The target is a DUF6455 domain-containing protein from Alphaproteobacteria: MAQIPLGDIERHFWLTRSVARTIGVSFTEALAEKRLTEEGYAELITRCRAAGCTERCQLWLACQQGRAEAAPEFCTNAEALDRLR

The starting binder is a 123-residue nanobody: QWQLVESGGGLVQAGGSLRLSCTASGFTFSNYIMGWYRQTAGNEREWVAFILVGGVTLFADSVKGRFTISRDNAKNTVYLQMNSLKPEDTAVYYCAARDERTARPFDSDYSYWGQGTPVTVSS

Modelled complex:
């Protein structure tokens, strides 16, 4: 498997989306309601790709039972995701 | 029960275009994120593009600006328009579907896959 300096777009698309869903944010709804632009969505994914926290994020997601109050502290998107709630 | 059937593959010269189609049955197509992947011999399957339920699209860097993706929910069909094709685009192209509502990022356990359509780009 070839890795580039940034994390895989596909993987981080799913990680970002999973964290959002866990804290009650739907990107589909946010985009439809104009609370999130397509450029902003791409930026969330890019930040996730650059953060180097894939394993910590997967473990955090695996430990969640239902909805969480906030994204994990290590998540570089935590503030942005909180504003989309 | 569920089925994804790709079509539109073939042989094309570099610089040319192809349009791939993937028709779905056996599940509620409009609830799924649709995507295209490709695989060359001896390599792992590579992601190409997604189209979300609401129509937002994402592309791998290697195809951005050359490929577009669209969906027609009335026909249960997703399309991949491939322009300015290069020899390195040669691969078997696979259609995939994942439920929009799942929050499981760990693997493709919740994905449906087609059987693939081969694309060959000659120089």
């Amino acid at each position: 498997m070839a890795q580039i300096p940034l994390g895989d777009i596909e993987r981080h698309f799913w990680l970002t989306r999973s964290v959002a869903r866990t804290i009650g944010v739907s990107f589909t709804e946010a985009l439809a309601e104009k609370r999130l632009t397509e450029e902003g969505y791409a930026e969330l994914i890019t930040r996730c790709r650059a953060a180097g926290c894939t394993e910590r994020c997967q473990l955090w997601l695996a430990c969640q039972q239902g909805r969480a109050e906030a994204a994990p502290e290590f998540c570089t998107n935590a503030e942005a995701l909180d504003r989309l709630r | 029960q569920w089925q994804l059937v790709e079509s539109g593959g073939g042989l094309v010269q570099a610089g040319g275009s192809l349009r791939l189609s993937c028709t779905a049955s056996g599940f509620t197509f409009s609830n799924y994120i649709m995507g295209w992947y490709r695989q060359t011999a001896g390599n792992e399957r590579e992601w190409v593009a997604f189209i979300l339920v609401g129509g937002v699209t994402l592309f791998a860097d290697s195809v951005k600006g050359r490929f577009t993706i669209s969906r027609d929910n009335a026909k249960n069909t997703v399309y991949l328009q491939m322009n300015s094709l290069k020899p390195e685009d040669t691969a078997v192209y696979y259609c995939a579907a994942r439920d929009e509502r799942t929050a499981r990022p760990f693997d493709s356990d919740y994905s449906y896959w087609g059987q693939g359509t081969p694309v060959t780009v000659s120089s």

The site is mostly helical. Target Phe13 and Trp14 form an aromatic centre, flanked by Glu10, Tyr41 and the positively charged Arg17 and Arg21. The binder covers that centre with Ile33 from CDR1 and Phe50 from CDR2, while CDR3 offers Glu100 to the arginines. Numbering runs sequentially along each chain, not by an antibody scheme, and all mutations are in the binder.

Every structure and binding verdict here comes from computation, not experiment. Each mutant is built from, and compared with, the incumbent, the best design so far.

Problem. Phenylalanine 50 to tryptophan, with phenylalanine 106 to leucine: keep or toss?

Solution. Toss; predicted binding worsens greatly. In the incumbent, Phe50 rests against target Glu10, Phe13 and Trp14, and binder Phe106 against target Gln58. The mutant cannot be placed reliably, so its contacts are unknown. Tryptophan may crowd the centre, but either mutation could be responsible.

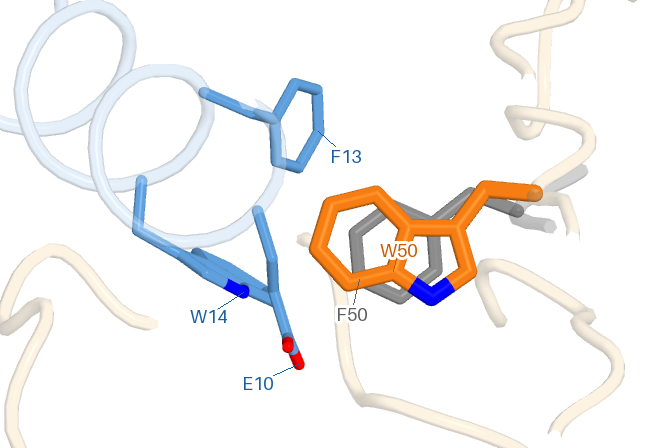
Phenylalanine 50 to tryptophan, with the old side chain gray, the new one orange, and target Glu10, Phe13 and Trp14 blue. These views use one predicted model apiece and draw its polar contacts as dashes; the text follows the consensus of the predictions, so the two can differ.

Problem. How would you characterise the impact of isoleucine 33 to valine and leucine 58 to tyrosine on the bound state?

Solution. The modelled bound state is destabilised. Binder Ile33 lies against target Phe13, Trp14 and Arg17, and binder Leu58 against target Phe13. Valine removes a carbon and tyrosine adds a hydroxyl-bearing ring, but without a trustworthy pose we cannot tell which matters.

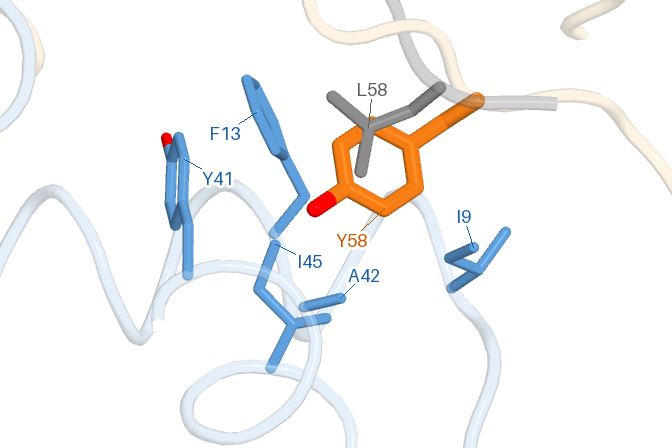
Leucine 58 to tyrosine, beside target Ile9, Phe13, Tyr41 and Ile45.

Problem. What's the likely effect of leucine 58 to phenylalanine with glutamate 100 to aspartate?

Solution. Likely a gain in predicted binding, and this mutant becomes the incumbent. The new ring keeps leucine's contact with target Phe13 and reaches target Tyr41 and Ile45 too. Aspartate retains the salt bridges to target Arg17 and Arg21 and the hydrogen bond to target Thr28, while it and binder Thr102 gain backbone hydrogen bonds with target Arg17. Broader packing and a shorter acid may both help, although binder Pro105 loses some packing and binder Arg98 now sits near the like-charged target Arg17.

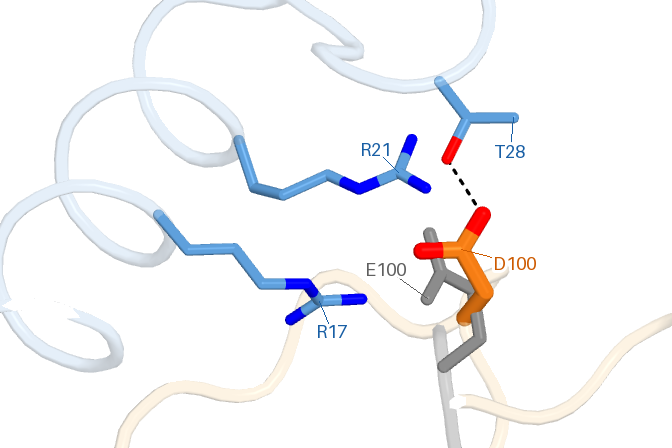
Glutamate 100 to aspartate, with target Arg17, Arg21 and Thr28.

Problem. Classify the threonine 102 to valine mutant as affinity-enhancing, affinity-reducing or neutral.

Solution. Neutral, by prediction, so the incumbent stays. This CDR3 position has a backbone hydrogen bond with target Arg17 both before and after. Exchanging the side-chain hydroxyl for a methyl group apparently matters little to that bond.

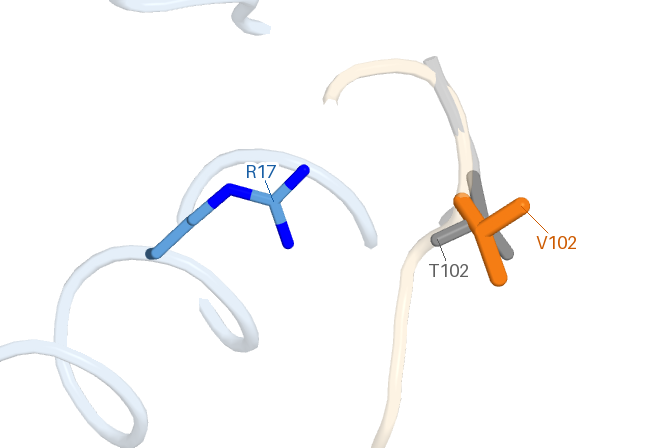
Threonine 102 to valine, beside target Arg17.

Problem. How does phenylalanine 50 to leucine, with arginine 98 to tryptophan, look for binding?

Solution. Promising: computed binding improves, and both mutations carry forward. Leucine gives up target Glu10 but still meets target Phe13 and Trp14. Tryptophan, in CDR3, keeps arginine's contact with target Trp14 and removes the positive charge beside target Arg17, plausibly relieving repulsion, though neither mutation is tested alone. Elsewhere, binder Arg104 gains a hydrogen bond to the backbone of target Gln64, and binder Phe106 leaves target Gln58.

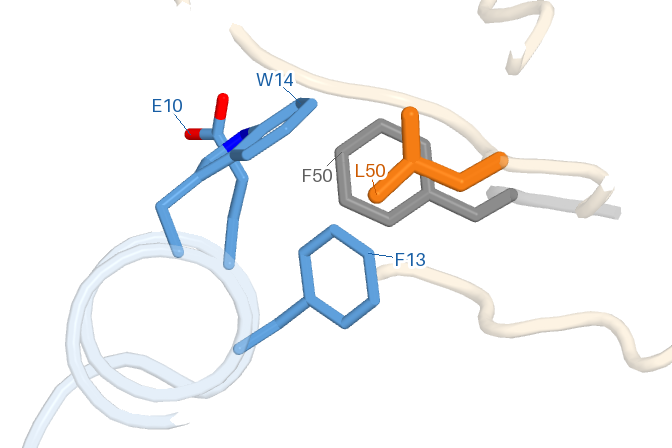
Phenylalanine 50 to leucine, with target Glu10, Phe13 and Trp14.

Problem. Arginine 101 to tryptophan: keep or toss, binding-wise?

Solution. Toss; predicted binding falls sharply. This CDR3 arginine only grazes target Arg17 and Arg21. Tryptophan gains a backbone hydrogen bond with target Arg21, but the binder shifts: its Asp100 loses the backbone bond with that arginine, its Ile33 leaves target Trp14, and its Val53 leaves target Thr28. A residue with little direct contact can apparently govern how the whole binder sits.

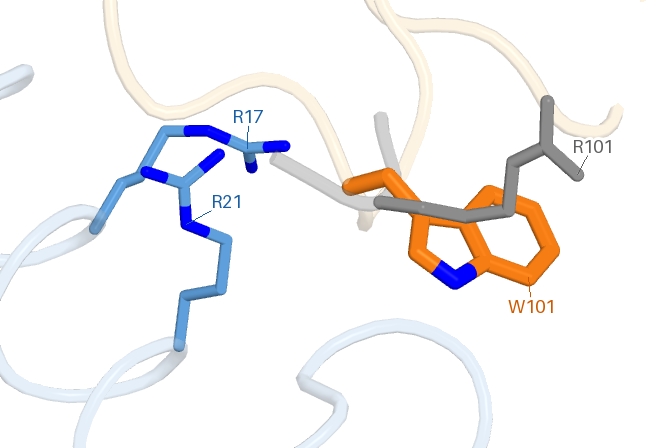
Arginine 101 to tryptophan, beside target Arg17 and Arg21.

Problem. With Leu50 and Trp98 now in the binder, what does threonine 102 to valine do to the bound state?

Solution. The modelled bound state is essentially unaltered, and threonine stays. Either residue supports the backbone hydrogen bond with target Arg17.

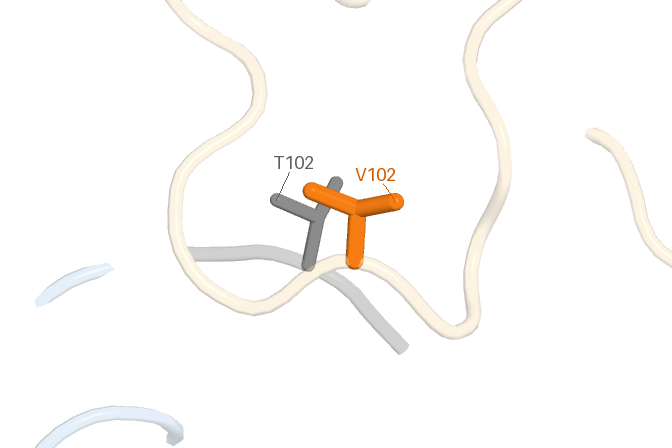
Threonine 102 to valine, with no target residue close enough to draw.

Problem. What's the likely effect of leucine 52 to valine?

Solution. A gain in binding is predicted, and valine joins the incumbent. Like leucine, it contacts target Phe13 and Tyr41 from CDR2. The difference lies with its neighbours: binder Ile33 regains target Phe13, and binder Val56 picks up target Leu31 and Tyr41. The shorter side chain probably lets them settle closer.

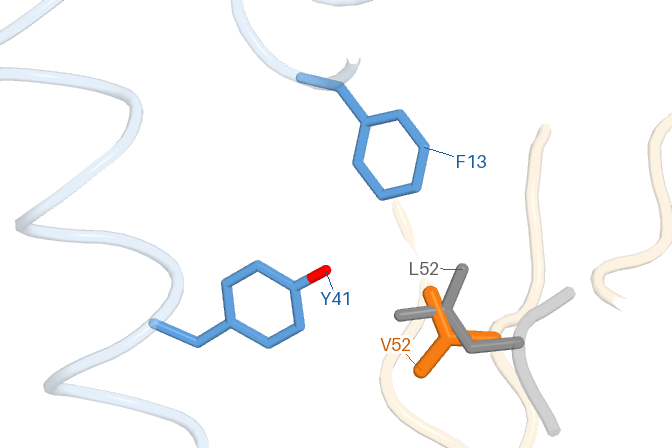
Leucine 52 to valine, with target Phe13 and Tyr41.

Problem. On this incumbent, is threonine 102 to valine affinity-enhancing, affinity-reducing or neutral?

Solution. Neutral in the computation, so it is not adopted. Threonine now has no consistent contact with the target, and valine restores the backbone hydrogen bond with target Arg17. An added contact need not bring a net benefit.

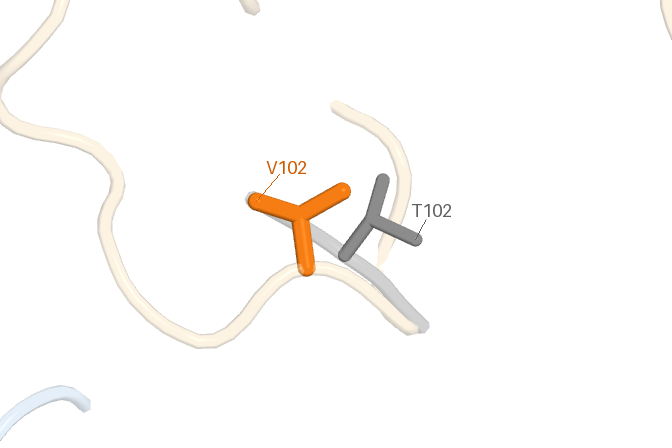
Threonine 102 to valine, with no target residue within drawing range.

Problem. How does phenylalanine 59 to tyrosine, with tryptophan 98 to proline, look for binding?

Solution. Poor; predicted binding deteriorates, and the incumbent stands. Either ring at 59, in CDR2, merely brushes target Ile9. Proline still meets target Trp14, as tryptophan does, but binder Asp100 loses its backbone hydrogen bond with target Arg17 and its hydrogen bond to target Thr28. Proline restricts the backbone, so it may reshape CDR3.

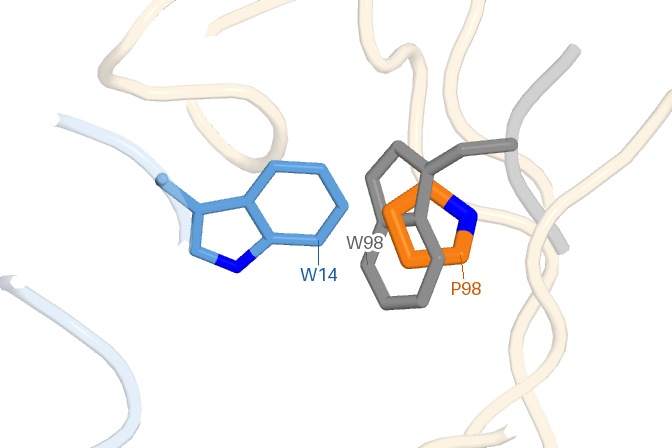
Tryptophan 98 to proline, beside target Trp14.

Problem. Phenylalanine 59 to tyrosine alone: keep or toss?

Solution. Either. Predicted binding is about the same, so phenylalanine remains. The glancing contact with target Ile9 is unchanged. This points to the proline as the cause of the previous mutant's loss.

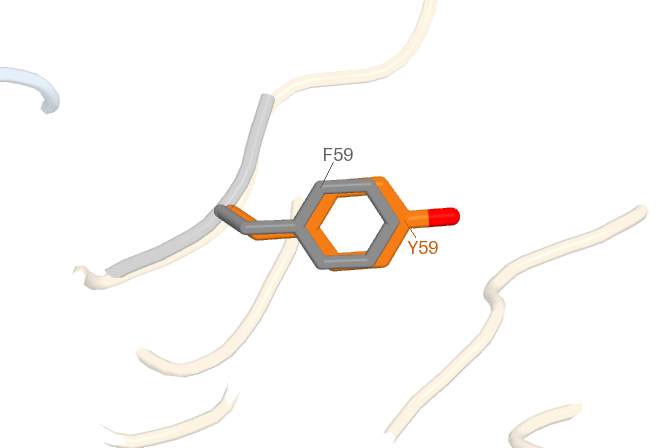
Phenylalanine 59 to tyrosine, with no target residue near enough to show.

Problem. How would you characterise the impact of valine 52 to phenylalanine on the bound state?

Solution. The modelled bound state is strongly destabilised, and valine stays. The ring still touches target Phe13 and Tyr41, but binder Val56 loses target Leu31 and Tyr41, the contacts it gains when position 52 shrinks. Bulk here seems to prop CDR2 away from the surface.

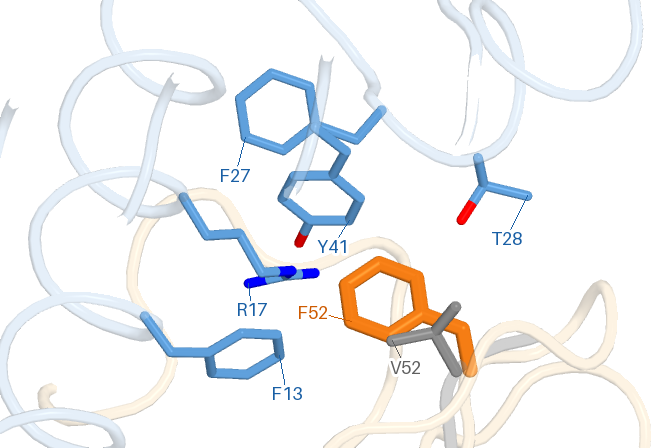
Valine 52 to phenylalanine, among target Phe13, Arg17, Phe27, Thr28 and Tyr41.

Problem. What's the likely effect of leucine 50 to serine with tryptophan 98 to isoleucine?

Solution. Likely a loss in computed binding, so neither is kept. Leucine leans on target Phe13, whereas small, polar serine finds no lasting partner. Isoleucine preserves the contact with target Trp14, and binder Phe106 recovers target Gln58. Uncovering the aromatic centre is a plausible cost, though losing the ring at 98 may contribute.

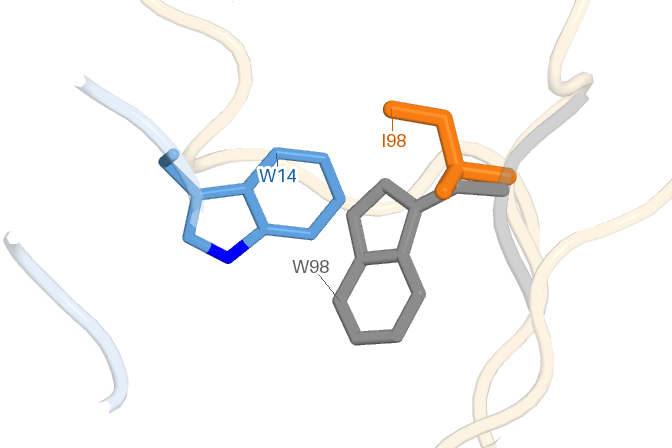
Tryptophan 98 to isoleucine, beside target Trp14.

Problem. Classify phenylalanine 58 to serine plus aspartate 100 to proline as affinity-enhancing, affinity-reducing or neutral.

Solution. Strongly affinity-reducing, by prediction, and the incumbent holds. No dependable pose emerges, so we can reason only from what is removed: the ring against target Phe13, Tyr41 and Ile45, and the acid that pairs with target Arg17 and hydrogen-bonds to target Thr28. Both losses could matter.

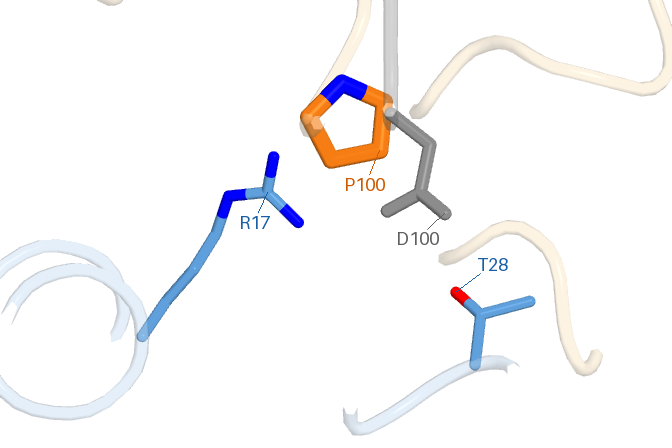
Aspartate 100 to proline, with the mutant laid onto the incumbent's pose beside target Arg17 and Thr28.

Problem. How do arginine 101 to proline, alanine 103 to valine and phenylalanine 106 to serine together look for binding?

Solution. Poor; predicted binding declines, and none is kept. Proline sits against target Arg21, which arginine only skims, but valine loses alanine's faint contact with target Arg17, and serine gives up the ring's current contact with target Trp14. The binder shifts, and its Asp100 loses the backbone hydrogen bond with target Arg17. We cannot divide the blame among these CDR3 mutations.

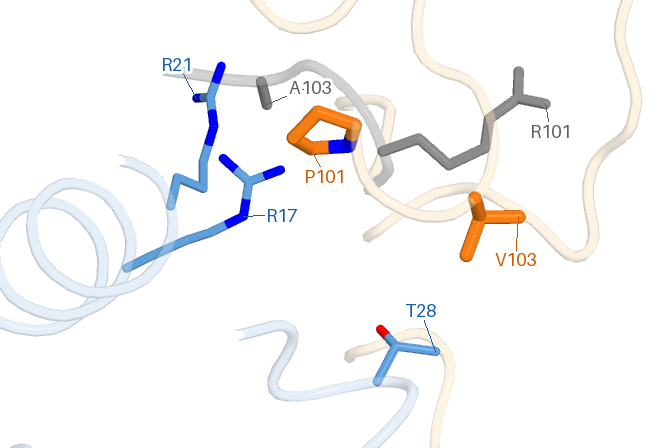
Alanine 103 to valine and arginine 101 to proline, with the old binder laid onto the new pose near target Arg17, Arg21 and Thr28.

Problem. Valine 56 to methionine, phenylalanine 58 to leucine and tryptophan 98 to tyrosine: keep or toss?

Solution. Either. Computed binding hardly moves, so the incumbent remains. Position 56 loses target Leu31, and positions 52 and 58 lose target Tyr41. Tyrosine maintains the contact with target Trp14, which binder Leu50 now reaches again. Gains may offset losses, but the contacts do not fully explain the tie.

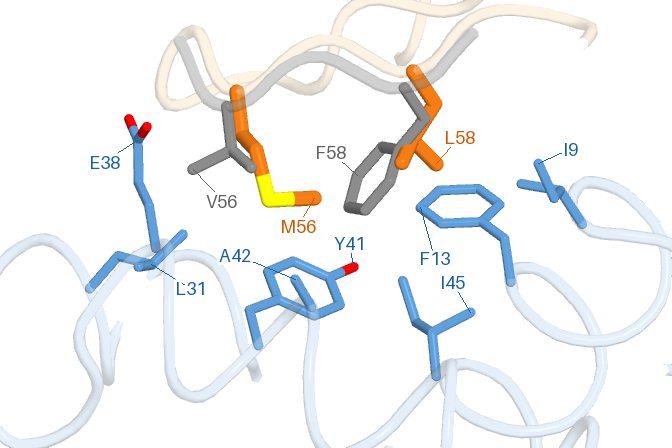
Phenylalanine 58 to leucine and valine 56 to methionine, near target Phe13, Leu31, Glu38, Tyr41 and Ile45.

Problem. How do valine 56 to serine, alanine 103 to tryptophan and proline 105 to serine affect the bound state?

Solution. The modelled bound state is destabilised, and the mutant is dropped. Serine at 56 keeps target Tyr41 and hydrogen-bonds to target Glu38, but loses target Leu31. Tryptophan reaches target Arg21 and Thr22, while serine at 105 keeps target Trp14 and adds a hydrogen bond to target Arg17. Perhaps these bonds, which compete with water, cannot repay the loss of valine's packing and proline's rigidity.

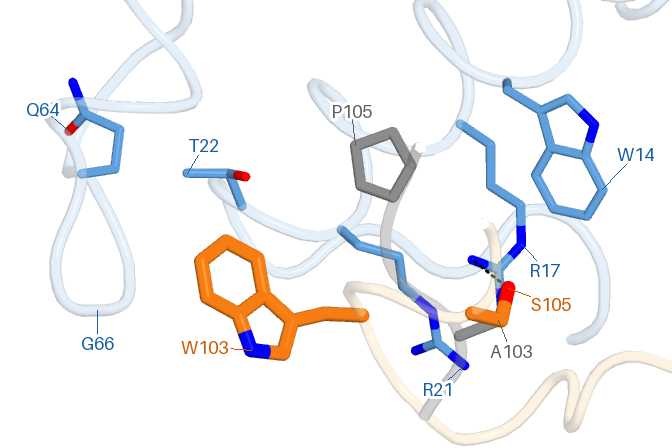
Alanine 103 to tryptophan and proline 105 to serine, with the old binder laid onto the new pose near target Trp14, Arg17, Arg21 and Thr22.

Problem. What's the likely effect of isoleucine 33 to leucine, tryptophan 98 to phenylalanine and threonine 102 to isoleucine?

Solution. Likely a gain in predicted binding, and all three carry forward. Leucine keeps target Phe13, Trp14 and Arg17, and phenylalanine keeps target Trp14. Isoleucine at 102 restores the backbone hydrogen bond with target Arg17, though valine does that without benefit. Binder Arg104 now lies against target Leu61 and hydrogen-bonds to its backbone. A better overall fit is plausible, but no single mutation can claim it.

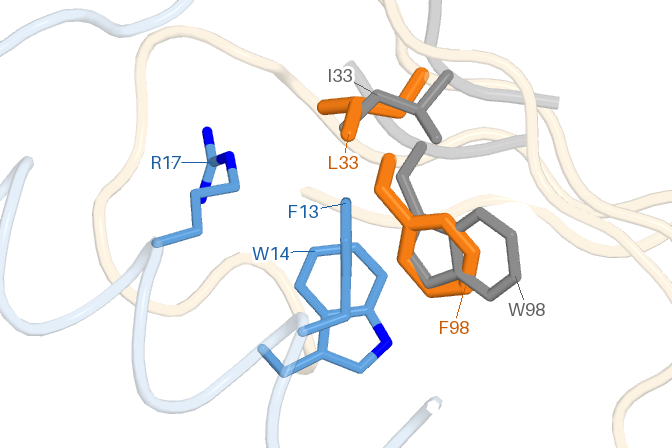
Isoleucine 33 to leucine and tryptophan 98 to phenylalanine, with target Phe13, Trp14 and Arg17.

This mutant is the best of the series, with a confidently modelled interface and predicted binding far better than the start's. It differs from the start by Leu33, Leu50, Val52, Phe58, Phe98, Asp100 and Ile102.

Its sequence is: QWQLVESGGGLVQAGGSLRLSCTASGFTFSNYLMGWYRQTAGNEREWVALIVVGGVTFFADSVKGRFTISRDNAKNTVYLQMNSLKPEDTAVYYCAAFDDRIARPFDSDYSYWGQGTPVTVSS

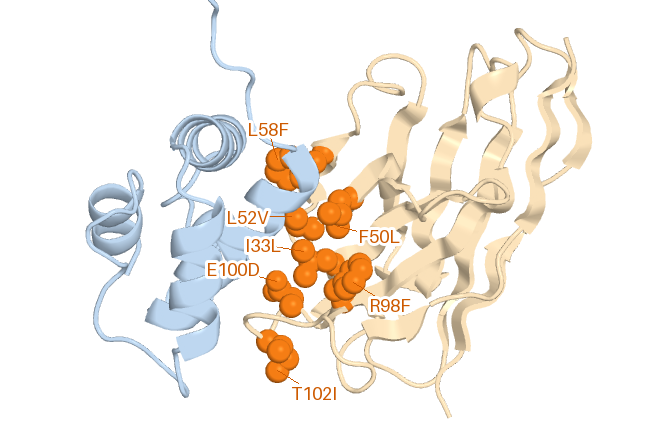
The final complex, with the target pale blue, the binder pale orange, and side chains that differ from the start as orange spheres.

What, then, does this target want? The predictions favour a fitted hydrophobic cover for target Phe13 and Trp14: medium aliphatic side chains at binder positions 33 and 50, a compact valine at 52, and an uncharged aromatic ring at 98. Binder Val56 and Phe58 extend that cover to target Tyr41, although methionine and leucine there tie in one combination. From the framework, Tyr37 and Trp47 hold target Glu10.

For target Arg17 and Arg21, the predictions favour an acid at binder position 100, aspartate in the best design, within a CDR3 shaped to make backbone hydrogen bonds and to lay its Pro105 and Phe106 against target Trp14. Binder positions 59 and 102 tolerate conservative changes. The clearest things to avoid are large rings at 52 and 101 and proline at 98. Less certainly, since the evidence comes from combined mutations, the predictions also disfavour tryptophan at 50 and serine in place of the binder's hydrophobic contact residues.